# Reading a minibinder interface on a DUF3630 protein

The target is a DUF3630 domain-containing protein from Colwelliaceae, and the sequence used here may be one domain of it. The site spans several strands and their neighboring loops.

Target sequence: MTNVSKCQLTDDALVLINFNFNWHQDDIRDLATNVFSLLPEHRIIEHIVGADREYYRFKFLSEYLILHFESYSNSCWLEAEDQLENPALAIIATQLNNAIN

The starting minibinder has 78 residues and faces the site with two helices, helix 1 and helix 2.

Starting binder: SPRSRRFRVLIYPYKDHFERQLEQSGNEDDKEAIVKIGEEIFDDHWDYLARELSPEELREFEEEFEEYVDELVEEVDQ

Predicted starting complex, target first:
Amino acid sequence: MTNVSKCQLTDDALVLINFNFNWHQDDIRDLATNVFSLLPEHRIIEHIVGADREYYRFKFLSEYLILHFESYSNSCWLEAEDQLENPALAIIATQLNNAIN
Amino acid sequence: SPRSRRFRVLIYPYKDHFERQLEQSGNEDDKEAIVKIGEEIFDDHWDYLARELSPEELREFEEEFEEYVDELVEEVDQ
């Protein structure tokens, strides 16, 4: 069962992720765990907690990516580390959408 | 009008939060509640949005969010 309720790849190389409840800062670790459970063979490189934002830098399909959370706006987005288009983004969006029921 | 990455990151979570609040409060079919809840969400977050977005982007954000509110109001009649 996934918490992801909607996932959208934008034309400027963002994967936008919505969850099925109104989440707070202390939910982020569980939400991230749920997202990563849908991405086989990922490798988390670092997890950084800031005042307003929190992110996971990770490797998936030989690409370096960042999963961002901002609790005040309930926003969650994923992008390549260099912010450029790459094929891992479309695959991630597909994997997350396939898990939505 | 131009849509920055910051604008795109923010607009969908606010629409989603609005939809969810309507659904969870049982107000999906109440036009007056839909309008009031939409206004409250935007008003409660205005200072934050004004900090994150340029004045032009903030005006466009408000317009797009209000258009979404109007869309949901129209769906009540359908």

None of these binders has been made or tested, so every structure and binding effect is a prediction. Each design mutates the running best and is compared with it.

## Helix 1, the Asn22 loop and Trp77

What do H17F and Q24L do together? Predicted affinity decreases. Both helix 1 residues only graze the target's Asn22 to begin with, and the variant cannot be placed reliably. Two hydrophobic side chains may suit this polar edge poorly, but their effects can't be separated.

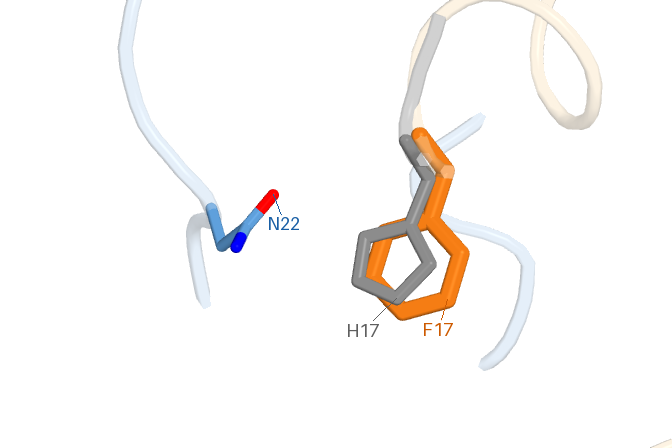
H17F beside the target's Asn22, laid onto the earlier pose, with the old side chain gray, the new one orange and target residues blue. These views use one predicted model apiece and draw its polar contacts as dashes; a bond that most other predictions lack is treated as absent in the text.

How about V9T, D16N and R20N, all on helix 1? Predicted affinity increases sharply, and this becomes the running best. Thr9 still rests on the target's Trp77 and adds a backbone hydrogen bond to Ser75. Asn16 stays against Asn18 and gains a hydrogen bond to the Phe19 backbone, while the binder's Asn20 keeps the arginine's bonds to Phe19 and Asn22. The binder's His17 also engages Asn22 more closely. Small, neutral polar groups seem to fit here, though the credit is shared.

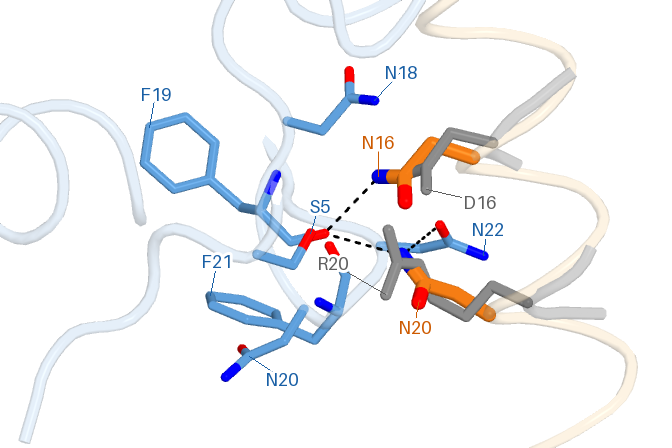
R20N and D16N near the target's Asn18, Phe19, Phe21 and Asn22.

What happens with T9Y? Predicted affinity decreases steeply, and no dependable pose emerges. Valine and threonine both fit against the target's Trp77, so a tyrosine ring is probably too bulky for the space.

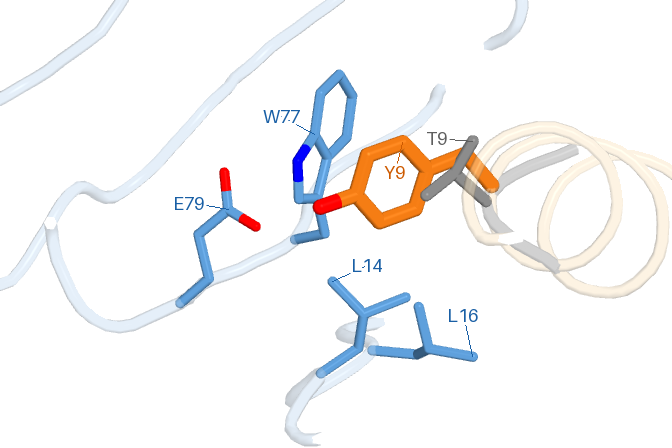
T9Y laid onto the earlier pose, by the target's Leu14, Leu16, Trp77 and Glu79.

## Tyr48 and its partners across the interface

Where do R5A and Y48H lead? To a large decrease in predicted affinity, with the pose left uncertain. Arg5, on helix 1, forms a salt bridge with the target's Glu79, hydrogen-bonds to the Asp12 backbone and lies on Leu14. Alanine can do little of that. Tyr48, on helix 2, bonds to Glu70 and leans on Tyr72 and Ser73. Either change could be responsible.

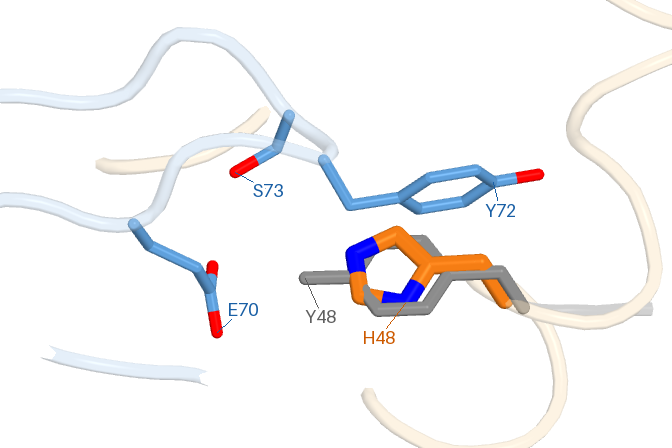
Y48H laid onto the earlier pose, facing the target's Glu70, Tyr72 and Ser73.

And N20E with Y48M? Predicted affinity decreases greatly, again without a trustworthy pose. Unlike the binder's Asn20, glutamate cannot donate a side-chain hydrogen bond to the loop around the target's Phe19 and Asn22. Methionine likewise lacks the hydroxyl that Tyr48 offers Glu70. Both losses may contribute.

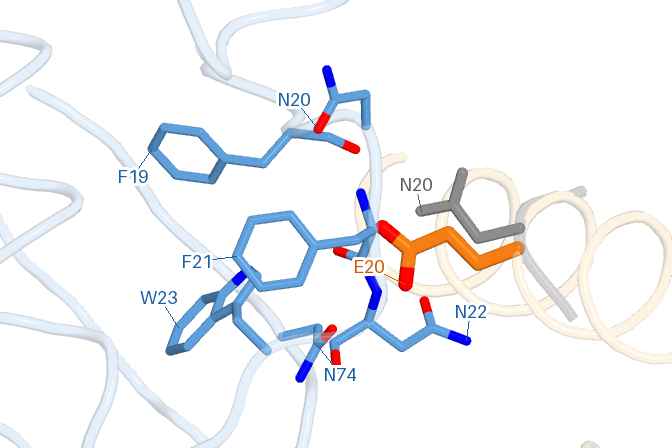
N20E laid onto the earlier pose, near the target's Phe19, Phe21, Asn22 and Asn74.

What comes of Y14R plus Y48F? The binder adopts a different pose, and predicted affinity decreases markedly. Tyr14, on helix 1, rests on the target's Ser73. Its replacement forms a salt bridge with Glu70 but also approaches the positive Arg53, while Phe48 has no lasting contact. A new salt bridge evidently need not make up for a disturbed interface.

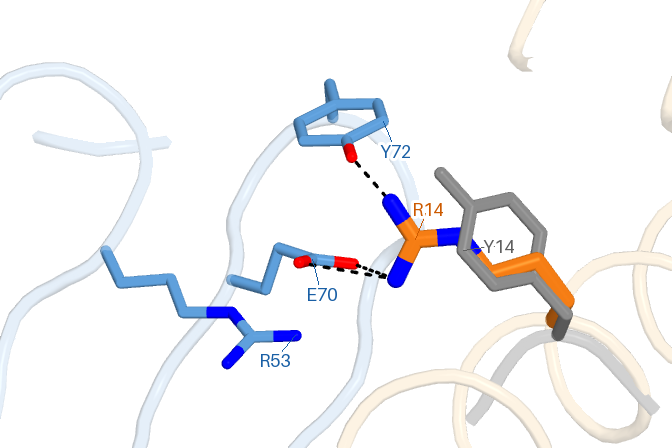
Y14R near the target's Arg53, Glu70 and Tyr72, with the old binder laid onto the new pose.

## The binder's polar side chains

What does N16Q, a single added methylene, do? It brings a large decrease in predicted affinity. Gln16 still touches the target's Asn18, but the hydrogen bond to the Phe19 backbone disappears, as does the one from the binder's Asn20. The chemistry is the same, so the amide's reach probably matters.

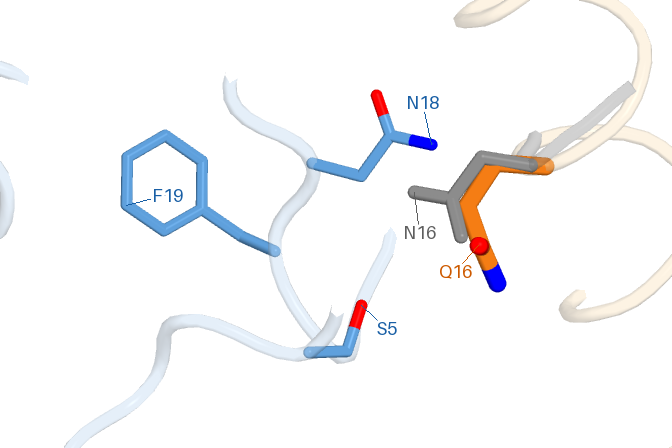
N16Q beside the target's Ser5, Asn18 and Phe19.

How does R6L fare? Predicted affinity decreases heavily, and the binder has no convincing placement. Arg6, on helix 1, sits near the target's like-charged Arg53 but forms a salt bridge with Glu70. Leucine removes both interactions, and the result suggests that the bridge outweighs the repulsion.

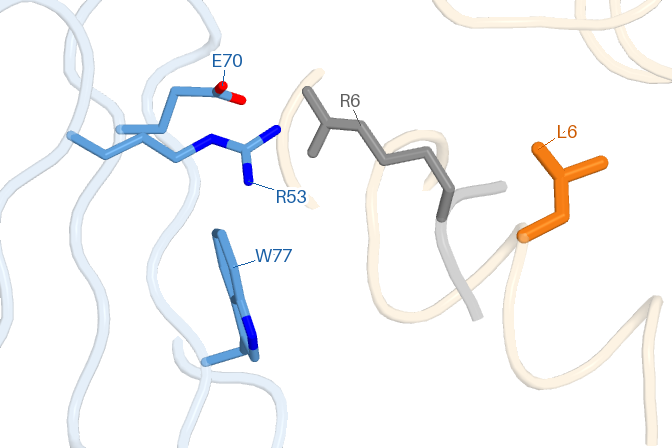
R6L laid onto the earlier pose, by the target's Arg53, Glu70 and Trp77.

What about H17A with H45Y? Here too predicted affinity decreases substantially and the pose is unresolved. His17 touches and hydrogen-bonds to the target's Asn22, and alanine has no comparable side chain. His45, on helix 2, lies against Tyr72, where a larger ring might crowd the fit. This design cannot tell the two apart.

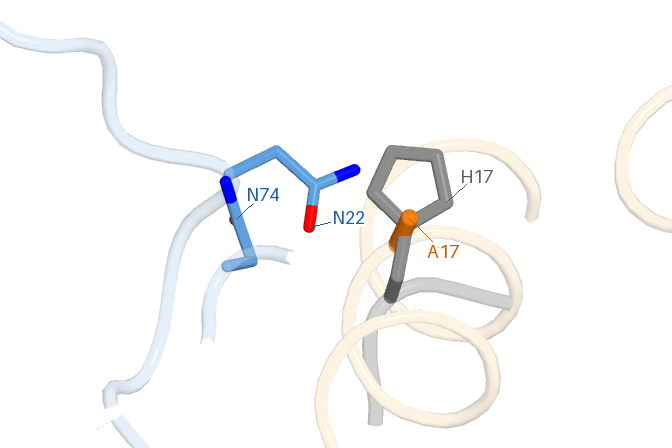
H17A laid onto the earlier pose, near the target's Asn22 and Asn74.

## Helix 1 across the strands

What follows from Y12I and P13L? Predicted affinity increases, and both are carried forward in a slightly rearranged interface. As the pose shifts, Ile12 meets the target's Thr10, Asp12 and Leu16, where tyrosine touched Gln8 and Leu16. Leu13 extends proline's Ser75 contact to Trp77, and Thr9 reaches Leu14. Asn16 trades its Asn18 and Phe19 contacts for Leu16, and Arg8 loses a salt bridge to Asp11. Better hydrophobic packing may outweigh those losses, and removing a proline could also steady the helix.

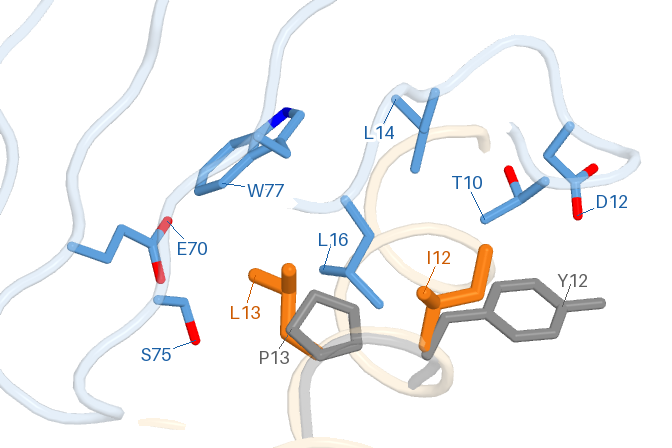
Y12I and P13L by the target's Leu14, Leu16, Ser75 and Trp77, with the old binder laid onto the new pose.

What is the effect of R8I? Predicted affinity increases, giving a new running best. Ile8 gives up the salt bridge to the target's Asp12 but still presses against that residue, and the binder's Ile12 now reaches Leu14. The bridge may have been worth less than a snugger hydrophobic patch.

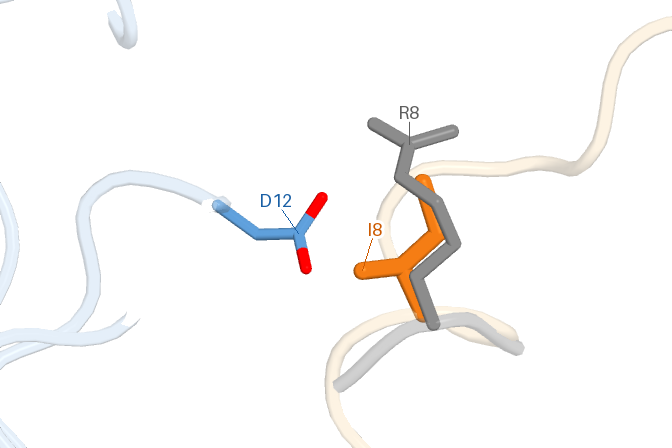
R8I against the target's Asp12.

And R5V, a turn earlier on the helix? Predicted affinity decreases sharply. Arg5 bonds to the target's Asp12 and Ala13 backbones, covers Leu14 and pairs with Glu79. Valine holds no steady contact, apparently lacking both the reach and the polar tip. A new touch between the binder's Arg6 and the target's Arg53 does not compensate.

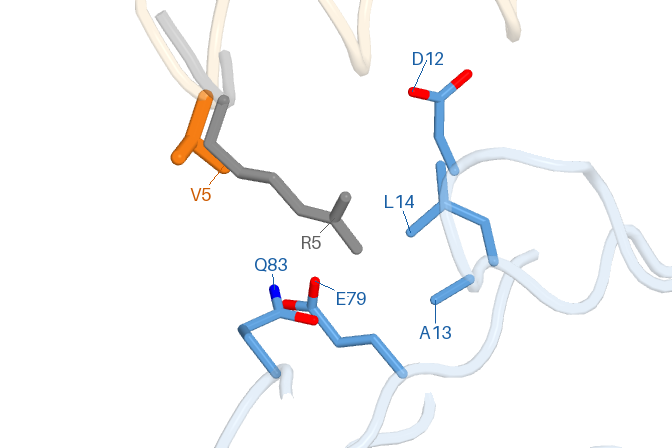
R5V near the target's Asp12, Ala13, Leu14 and Glu79.

How do R5W and Q24E compare with the running best? Predicted affinity decreases. Trp5 lies against the target's Asp12, Leu14 and Gln83 and hydrogen-bonds to Glu79, but lacks arginine's salt bridge and backbone bonds. Glu24 loses the hydrogen bond that glutamine makes to Asn22. The decrease is milder than with valine, perhaps because tryptophan does part of arginine's job.

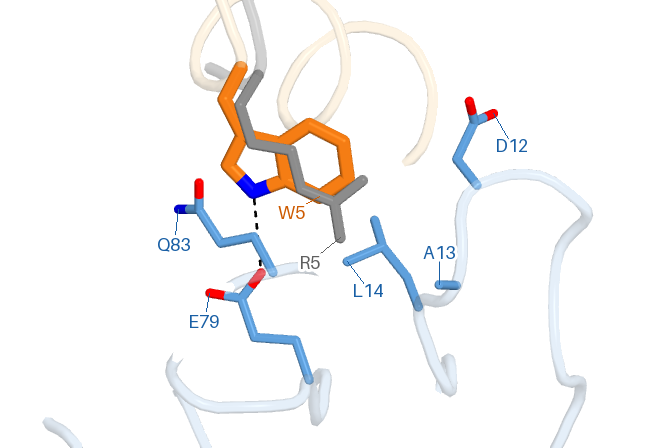
R5W among the target's Asp12, Leu14, Glu79 and Gln83.

What do L13E and R51K bring? A large decrease in predicted affinity. Glu13 keeps leucine's contacts with the target's Ser75 and Trp77 but puts a negative charge near Glu70. On helix 2, Lys51 preserves arginine's salt bridge to the target's Asp52. Repulsion at position 13 is therefore the likelier cause, though it is not isolated.

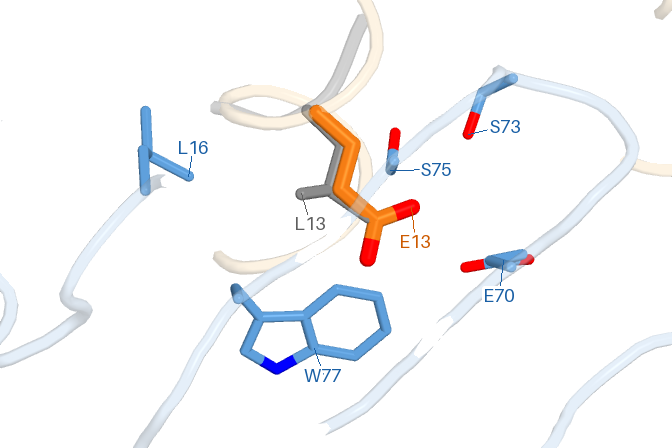
L13E near the target's Glu70, Ser75 and Trp77.

## Around the Tyr72 to Asn74 loop

What happens when H17F is paired with W46R? Predicted affinity increases, and the pair joins the running best. His17 by now touches the target's Ser73 and bonds to its backbone. Phe17 drops that bond but lies across both Ser73 and Asn74, and Arg6 gains contact with Arg53. Position 46, on helix 2, has no stable contact before or after, so contacts cannot explain any part it plays. The earlier design with H17F had another pose and another partner mutation, which may account for the opposite result.

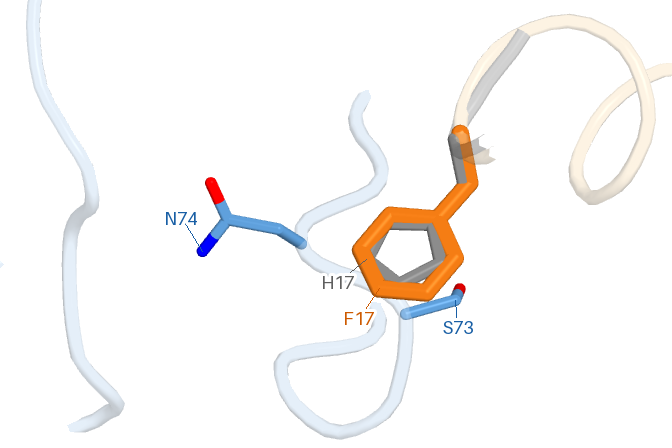
H17F against the target's Ser73 and Asn74.

What about I8E, Y48H and E52M together? Predicted affinity decreases steeply. Glu8 replaces a packing contact with a like charge beside the target's Asp12. His48 keeps tyrosine's hydrogen bond to Glu70 and its Tyr72 contact but leaves Asp52. The binder's position 52 merely brushes the target, at Arg53 before and Glu70 after. Arg6 also loses its salt bridge to Glu70, so several causes are plausible.

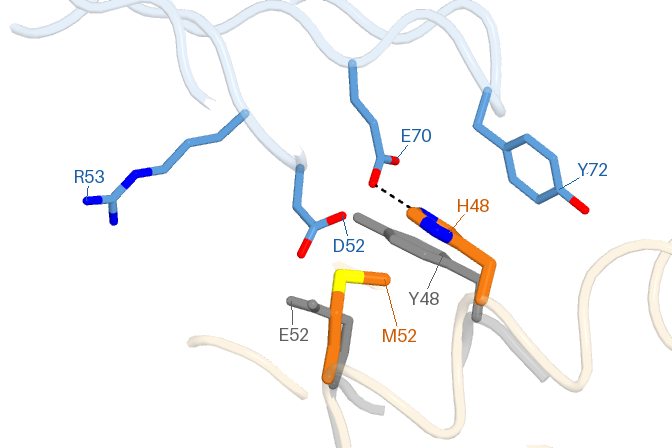
Y48H and E52M by the target's Asp52, Arg53, Glu70 and Tyr72.

How does L13W turn out? Predicted affinity decreases greatly, and no reliable pose is found. Leucine fits against the target's Ser75 and Trp77. Tryptophan is also hydrophobic, but it probably needs more room than this spot allows.

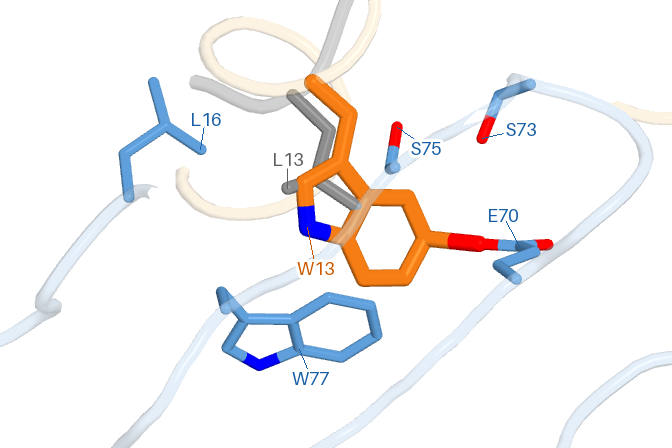
L13W laid onto the earlier pose, near the target's Leu16, Ser75 and Trp77.

What do N20R, Q24N and E39Q change? Predicted affinity holds about level, and the running best stays. Where the binder's Asn20 bonds to the target's Asn18, arginine rests on it and bonds to Asn74 and the Phe19 backbone. The shorter Asn24 loses Asn22, and position 39, on helix 2, remains out of steady contact. Gains and losses may cancel.

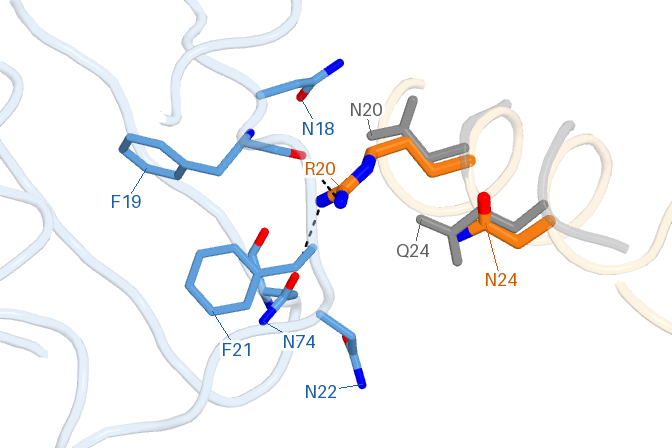
N20R and Q24N near the target's Asn18, Phe19, Asn22 and Asn74.

What results from L13F with Y14H? Predicted affinity decreases by a wide margin, leaving the pose in doubt. Phenylalanine may crowd the target's Ser75 and Trp77, as tryptophan seems to. Histidine could also weaken the contact Tyr14 makes with Ser73.

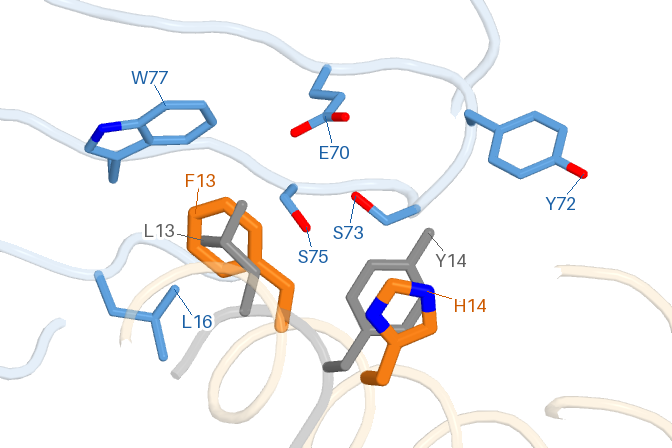
L13F and Y14H laid onto the earlier pose, by the target's Ser73, Ser75 and Trp77.

## The whole interface

The best design overall carries R8I, V9T, Y12I, P13L, D16N, H17F, R20N and W46R. Its interface is confidently modelled, and its predicted affinity is far above that of the start.

Final binder: SPRSRRFITLIILYKNFFENQLEQSGNEDDKEAIVKIGEEIFDDHRDYLARELSPEELREFEEEFEEYVDELVEEVDQ

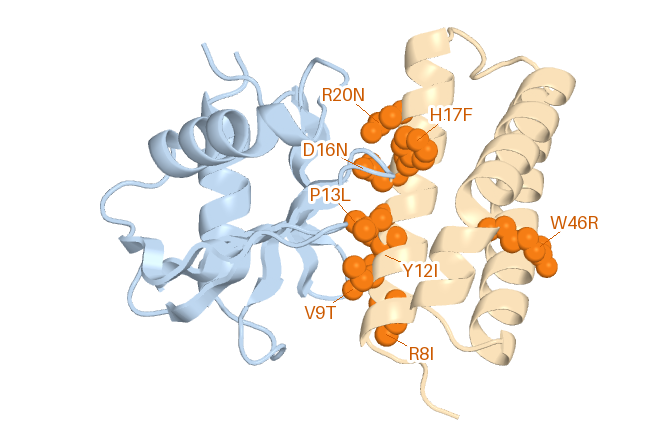
The final complex, with the target pale blue, the binder pale orange and side chains that differ from the start as orange spheres.

The predictions favor a helix 1 anchored by arginines, with Arg5 at the target's Glu79 and Arg6 at Glu70. They favor compact side chains next to these: Ile8 against Asp12, and Thr9, Ile12 and Leu13 over Leu14, Leu16 and Trp77. Aromatic rings at positions 9 and 13 fare poorly, as do designs with glutamate at 8 or 13, near the target's acids.

Farther along, the predictions favor Tyr14 and Phe17 against the Ser73 loop, and hydrogen-bonding side chains facing Asn18 and Asn22: asparagine at 16, asparagine or arginine at 20, and glutamine at 24. On helix 2, they favor keeping His45 and Tyr48 against the target's Tyr72, with Tyr48 also bonding to Glu70. Those two positions change only alongside other mutations, so that advice is less certain.